# Binding a charged helical surface with an antibody Fv

A helical surface that mixes glutamates, lysines and asparagines with hydrophobic side chains poses a chemical problem: a binder must cover the nonpolar groups while replacing the water it strips from the polar ones. Here that surface belonged to an RNA-binding protein, or possibly one domain of it, from unclassified Candidatus Omnitrophota. All structures and binding effects below were computed, and none was measured in a laboratory.

Target: MLDGILRNLGGGKVSQAGILGAVWAKAIGEAGAKHAKPMDIREGVLIVHVDSSSWLHKLTMEKMKILAQIKNELGESQVKDIKLRIGER

Starting Fv: VH: EVQLVESGAEVKKPGSSVKVSCKASGGTFSSGQLSWVRQAPGQGLEWMGRIRLIVQLARYAQKFQGRVTITADESTSTAYMELSSLRSEDTAVYYCARRFISPSGTAKDYWGQGTTVTVSS VL: QSALTQPASVSGSLGQSVTISCTGTSSDVGRLEYLSWYQQHPGKAPNLMIYDTNRASGVSNRFSGSKSGNTASLTISGLQAEDEADYYCSSDTSSNVRVFGGGTKLTVL

Numbering is sequential along each chain and follows no antibody scheme. Binder residues are marked VH or VL, and unmarked residues belong to the target. Each variant was made from and compared with the template, the best design up to that point.

## The VH loops and VL CDR3

The first variant combined VH I54L, VH S102L and VL S95N. In CDR2, VH Ile54 had rested against Ala22, Val23, Lys26 and Glu73, its backbone hydrogen-bonded to Glu73. In the CDR3 loops, VH Ser102 had grazed Ala68, and VL Ser95 had lacked a steady partner. Predicted binding was greatly improved, and this became the template. The pose shifted: VH Leu54 lay against Val23 and Glu73, VH Ser31 bonded to Glu73, and VH Ile101 reached Ala68, while VH Gln33 and VH Leu53 lost their bonds to Glu73. The new seating may explain the gain, but no single edit could be credited.

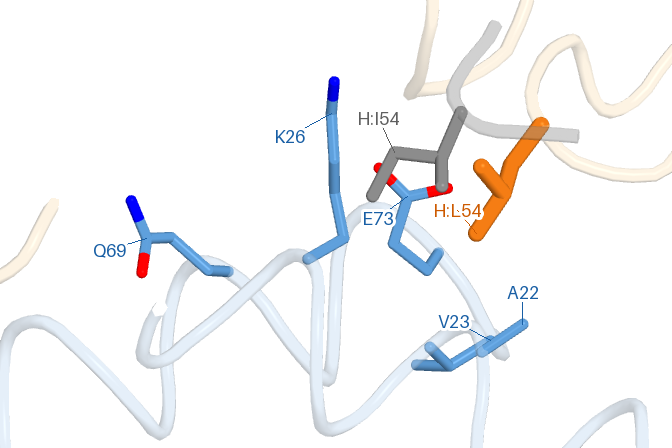
VH I54L is shown near Ala22, Val23, Lys26 and Glu73, with the old side chain gray, the new one orange and target residues blue. The close-ups each come from a single predicted structure, whose polar contacts are dashed; the discussion ignores those that don't recur across predictions.

Next came VH R50K, VH F100M and VL N96V. VH Arg50 had brushed Asn8 and VH Phe100 had brushed Asn72, while VL Asn96 had sat against Asn8. The edits were predicted to impair binding severely. VH Met100 kept its light contact, but the other new residues had no steady partner, and losses elsewhere included the hydrogen bond from VL Tyr51 to Glu76. The damage may have come from a general loosening of the interface.

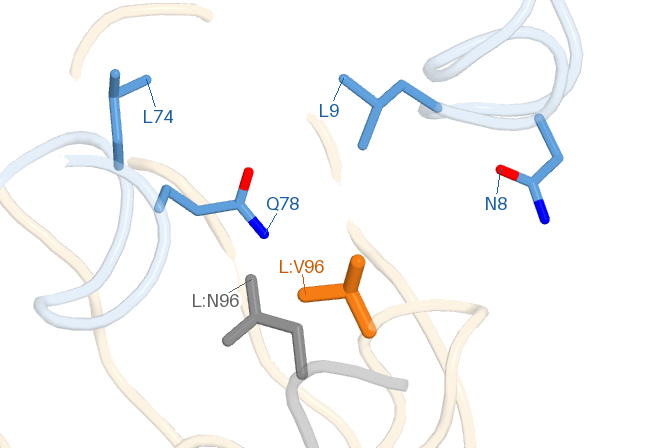
VL N96V is shown with target Asn8, Leu9, Leu74 and Gln78.

Another variant carried VH Q33Y, VH R99Y and VL N96S. VH Gln33 had skimmed Asn72, VH Arg99 had formed a salt bridge with Glu76, and VL Asn96 had touched Asn8. Predicted binding was reduced. In a shifted pose, the new residues made only glancing contacts, and VL Tyr34 left Glu76 and Ser77. Tyrosine cannot replace arginine's charge, so the missing salt bridge was a plausible cause.

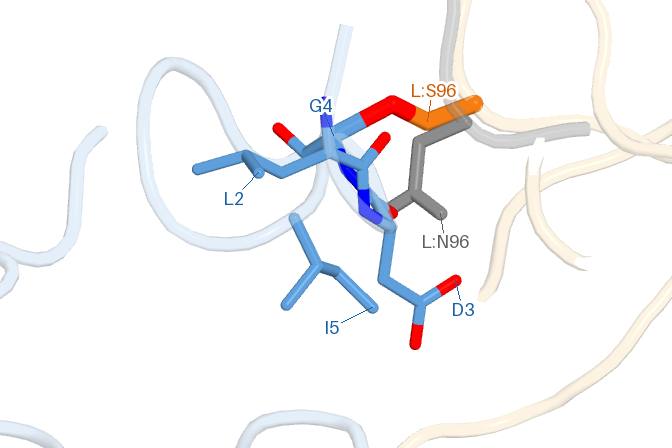
VL N96S is shown near target Leu2, Asp3, Gly4 and Ile5, with the old binder laid onto the new pose.

## Around target Glu73 and the VL CDR3 rim

VH G32Y and VH R52L both altered partners of Glu73. The backbone of VH Gly32, in CDR1, had bonded to it, while VH Arg52, in CDR2, had bonded to its backbone and leaned on Leu9. The pair was predicted to impair binding. VH Tyr32 only grazed Asn72, VH Leu52 met Leu74, and even VH Ser31 lost its bond to Glu73. Leucine's side chain cannot donate a hydrogen bond, and a ring in place of glycine may have displaced CDR1.

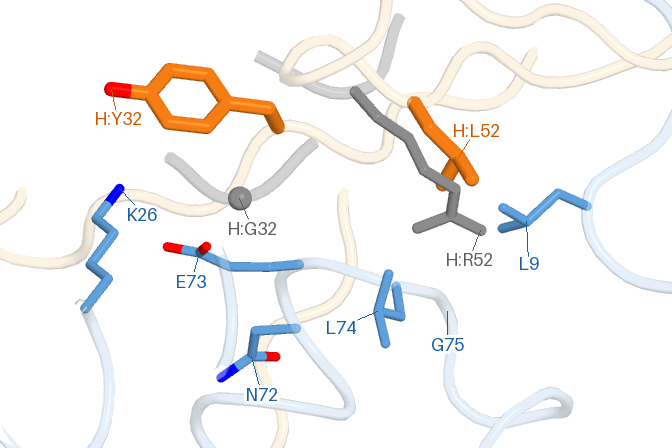
VH R52L and VH G32Y are shown with target Leu9, Asn72, Glu73 and Leu74.

VL N95S and VL R98W changed CDR3 residues that had no lasting target contact. Predicted binding was essentially unchanged, and the template was kept. VL Ser95 lightly touched Gln78, and VL Trp98 found no partner. Both positions probably lay outside the working interface.

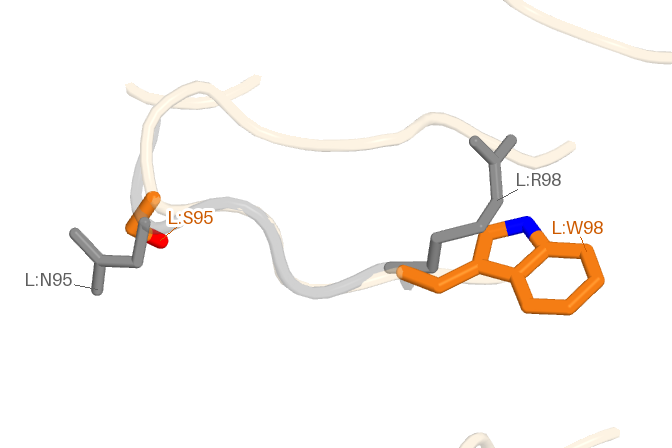
VL N95S and VL R98W are shown with the old binder laid onto the new pose and no target residue close enough to draw.

VH R52V was then combined with VH L54I and VL R98H. VH Arg52 had engaged Leu9 and the Glu73 backbone, VH Leu54 had covered Val23 and Glu73, and VL Arg98 had held no steady contact. This variant had reduced predicted binding. Both new VH residues made only faint contacts, although VL Asp92 gained a bond to Ser77. As with leucine, valine at VH 52 removed a donor to the target backbone, a likely cost.

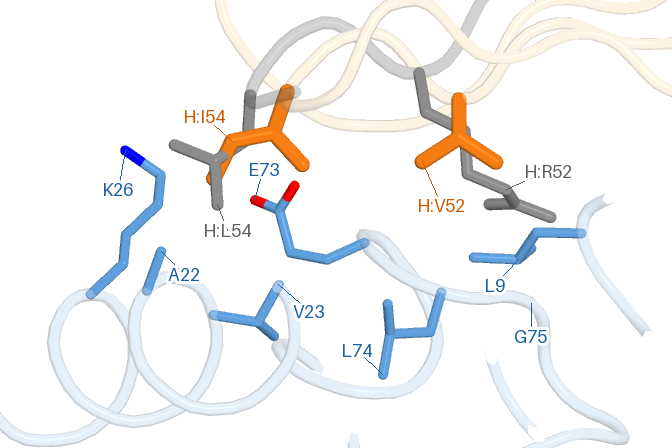
VH L54I and VH R52V are shown with target Leu9, Val23, Lys26 and Glu73.

VH L54I also appeared alongside VL N95S and VL N96D. VH Leu54 had contacted Val23 and Glu73, VL Asn96 had contacted Asn8, and VL Asn95 had lacked a partner. Predicted binding stayed about the same, and the edits were not retained. VH Ile54 lay against Lys26 and Glu73, while VL Asp96 left Asn8 and brushed Gln78. Either isomer therefore seemed acceptable at VH 54, and the VL contact with Asn8 seemed dispensable.

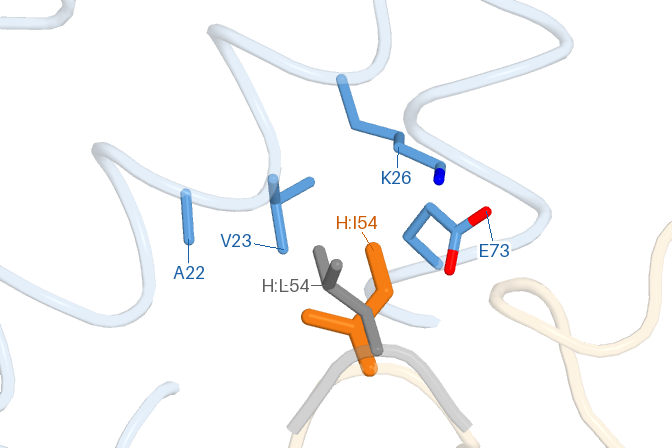
VH L54I is shown with target Ala22, Val23, Lys26 and Glu73.

## The VH loops along the target helices

VH S30T, VH G32F and VH I101L were made together. VH Ser30 had hydrogen-bonded to Lys26, and the VH Gly32 backbone to Glu73. VH Ile101 had nestled among Ala68, Lys71 and Asn72, with its backbone bonded to Asn72. Predicted binding was sharply reduced. The complex could not be modelled with confidence, so no new contacts could explain the loss. Crowding at VH 32 and altered branching at VH 101 were both possible causes.

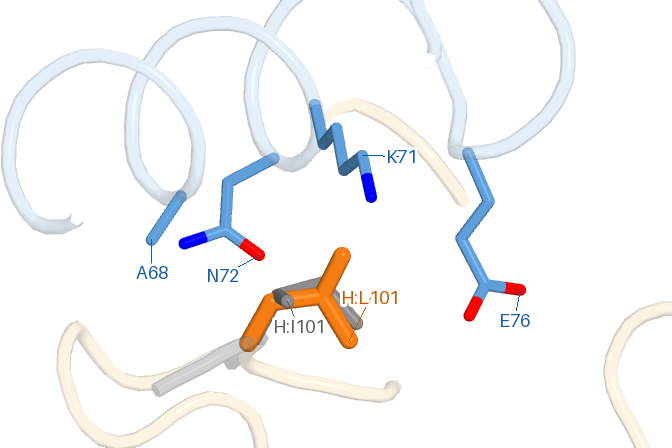
VH I101L is shown with target Ala68, Lys71, Asn72 and Glu76.

In the variant with VH L57I and VH P103A, the old leucine had rested on Gly11 and the old proline on Lys65. The edits left predicted binding about unchanged, and the template stood. VH Ile57 skimmed Gly11 and Ile19, and VH Ala103 skimmed Met64, Lys65 and Ala68. The original contacts apparently contributed little.

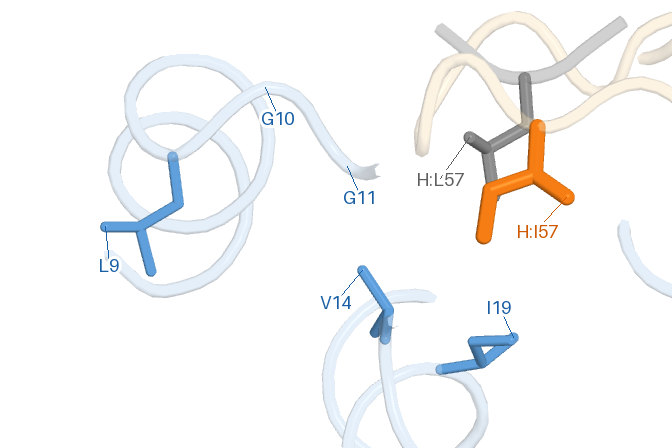
VH L57I is shown with target Leu9, Gly11, Val14 and Ile19.

VH S31E and VL N96L replaced a serine bonded to Glu73 and an asparagine lying against Asn8. Together they were predicted to impair binding. VH Glu31 reached Lys26 but sat close to the negative charge of Glu73, and VL Leu96 met Gln78. Glu76 gained a salt bridge with VL Arg98 but lost its bond to VL Tyr51. Repulsion between carboxylates was a reasonable explanation, though it was not isolated.

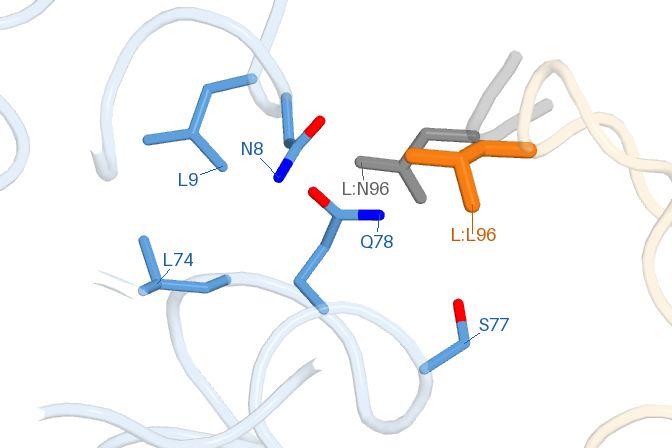
VL N96L is shown with target Asn8, Leu74, Ser77 and Gln78.

## Around target Glu76 and Ser77

VH R99G came with VH L102T and VL N95S. VH Arg99 had paired with Glu76, VH Leu102 had grazed Ala68, and VL Asn95 had made no steady contact. A large reduction in predicted binding followed, and no reliable pose emerged. Glycine removes the charge and makes a loop more flexible, which may have unsettled VH CDR3. The edit at VH 102 could also have mattered, whereas VL N95S had been tolerated before.

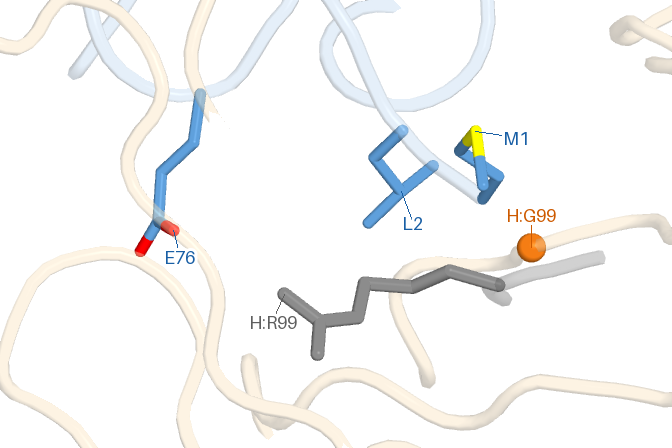
VH R99G is shown with target Met1, Leu2 and Glu76.

VL Y34N and VL Y51L exchanged two aromatic residues. VL Tyr34, in CDR1, had covered Glu76 and Ser77, while the framework residue VL Tyr51 had both touched and hydrogen-bonded to Glu76. Predicted binding was reduced. VL Asn34 kept its neighbours and added hydrogen bonds to Ser77, while VL Leu51 touched Glu76 without bonding. The new bonds evidently did not make up for the lost rings or the missing hydroxyl at Glu76.

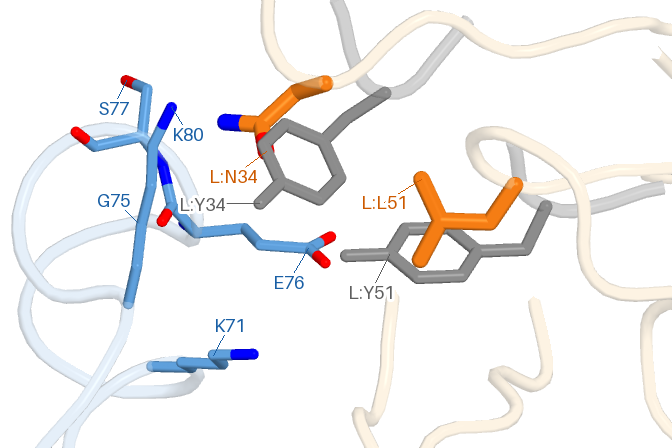
VL Y34N and VL Y51L are shown with target Lys71, Glu76, Ser77 and Lys80.

## VH CDR2 and the VL tyrosines

VH V55L and VH R59Y both lay in CDR2. VH Val55 had touched Ile19, and VH Arg59 had lain against Asn8 while bonding to the Arg7 backbone. The pair was predicted to improve binding and was carried forward in the new template. VH Leu55 stayed on Ile19, and VH Tyr59 stayed on Asn8 without the Arg7 bond. Elsewhere, VH Arg52 bonded to the Asn72 backbone, VL Asp92 to Ser77, and VL Asn96 to the Leu74 backbone. A longer aliphatic chain and a flat ring may have seated the Fv better, but their effects could not be separated.

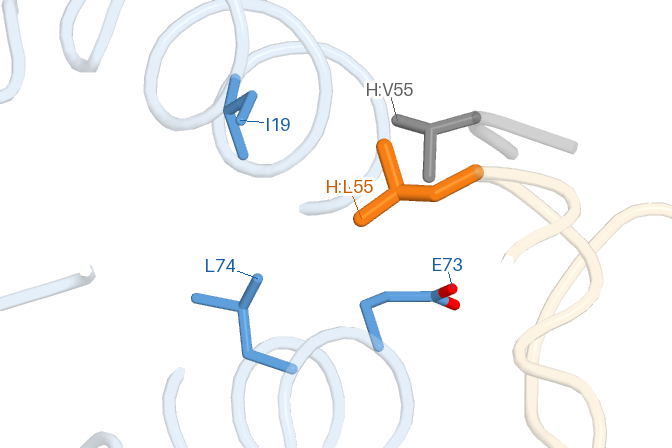
VH V55L is shown with target Ile19, Glu73 and Leu74.

On this template, VH L57M and VL Y51R replaced a leucine that now touched Leu9 and the tyrosine bonded to Glu76. The result was reduced predicted binding. VH Met57 reached Ile5 as well as Leu9, and VL Arg51 formed a salt bridge with Glu76, but VL Asp92 lost its bond to Ser77. The contacts did not clearly explain the outcome. Perhaps removing water from the arginine cost more than the bridge returned.

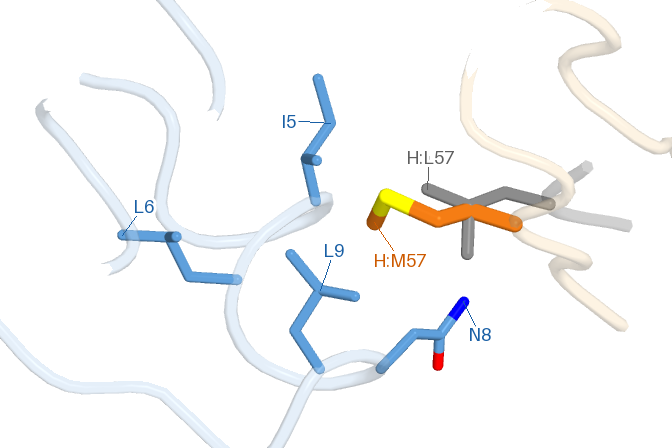
VH L57M is shown with target Ile5, Leu6, Asn8 and Leu9.

A further variant joined VH S31H, VH L55W and VL Y34H. The serine had bonded to Glu73, the leucine had touched Ile19, and the tyrosine had covered Glu76 and Ser77. These edits were predicted to impair binding greatly. VH Trp55 spread across Ile5, Leu9, Ile19, Val23 and Leu74 and bonded to the Glu73 backbone. VH His31 bonded to Lys26 and Glu73, and VL His34 kept the old neighbours. However, the bonds from VH Ser30 to Lys26, VH Gly32 to Glu73 and VH Arg52 to Asn72 disappeared. Added bulk may have bought new contacts at the expense of a better-fitting polar network.

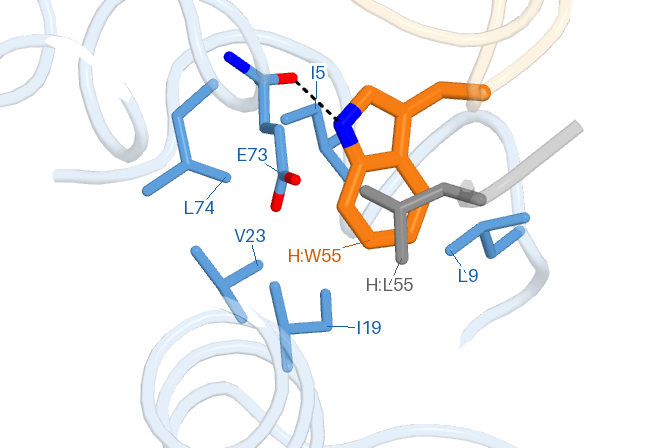
VH L55W is shown with target Ile5, Leu9, Ile19, Val23, Glu73 and Leu74.

## VH CDR3 and VL CDR1

VH I101R was paired with VL Y34F. VH Ile101 had fitted against Ala68, Lys71, Asn72 and Glu76, and VL Tyr34 against Glu76 and Ser77. Predicted binding was greatly reduced, with no trustworthy pose to inspect. A long, positive side chain probably suited the spot beside Lys71 poorly, although loss of the tyrosine hydroxyl could have contributed.

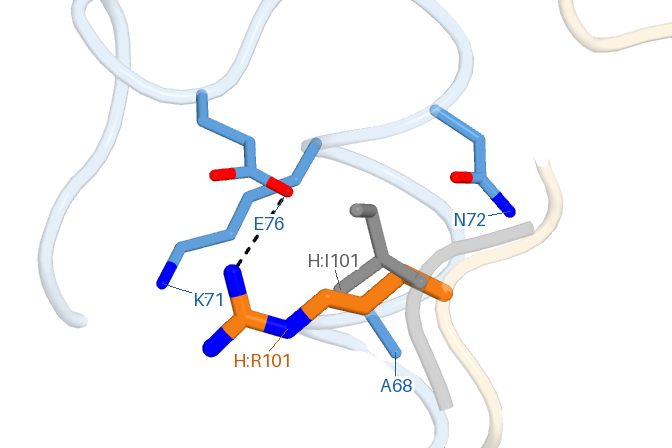
VH I101R is shown with target Ala68, Lys71, Asn72 and Glu76.

VH I101S and VL Y34K replaced the same residues, starting from the same contacts. They were predicted to impair binding severely. VH Ser101 kept the backbone bond to Asn72 and touched Ala68 and Lys71, but no longer lay against Asn72 or Glu76. VL Lys34 stayed on Glu76 and Ser77 but brought positive charge near Lys71, and the salt bridge from VL Glu33 to Lys80 was lost. Less nonpolar coverage and charge repulsion were both plausible causes.

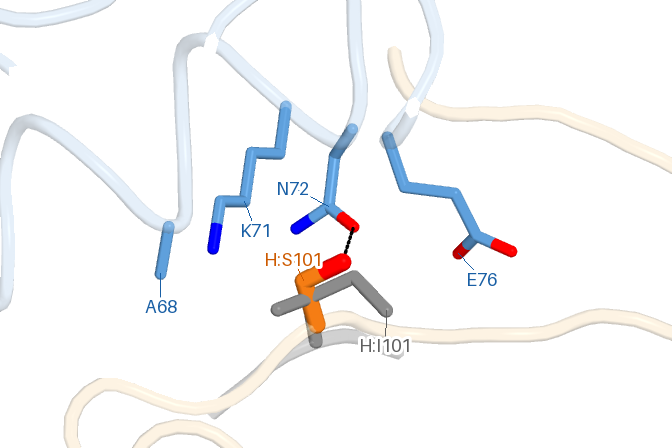
VH I101S is shown with target Ala68, Lys71, Asn72 and Glu76.

## The whole interface

The best design combined VH I54L, VH S102L and VL S95N with VH V55L and VH R59Y. Its predicted binding was greatly improved over the start, and its interface was modelled with confidence.

Final Fv: VH: EVQLVESGAEVKKPGSSVKVSCKASGGTFSSGQLSWVRQAPGQGLEWMGRIRLLLQLAYYAQKFQGRVTITADESTSTAYMELSSLRSEDTAVYYCARRFILPSGTAKDYWGQGTTVTVSS VL: QSALTQPASVSGSLGQSVTISCTGTSSDVGRLEYLSWYQQHPGKAPNLMIYDTNRASGVSNRFSGSKSGNTASLTISGLQAEDEADYYCSSDTSNNVRVFGGGTKLTVL

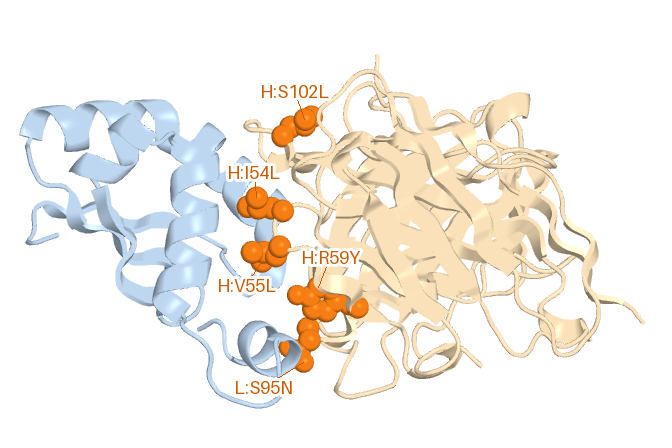
The final complex is shown with the target pale blue, the binder pale orange and the side chains that differ from the start as orange spheres.

Because edits always came in groups, the preferences of individual positions remain inferences. Around Lys26, Asn72 and Glu73, the predictions favored small hydrogen-bonding residues, namely VH Ser30, VH Ser31 and VH Gly32, with VH Arg52 as a donor to the target backbone. Around Glu76 and Ser77, they favored the charge of VH Arg99 and tyrosines at VL 34 and VL 51. For packing, they favored isoleucine at VH 101, leucine or isoleucine at VH 54, and VH Leu55 together with VH Tyr59. VH 57, VH 103, VL 95 and VL 98 tolerated some change.

The predictions disfavored variants that put aromatic bulk at VH 32, an acid beside Glu73 or a base beside Lys71, and those that replaced VH Arg52, VH Arg99 or VH Ile101. Overall, they favored moderately sized hydrophobic side chains that left the polar network around Glu73 and Glu76 intact.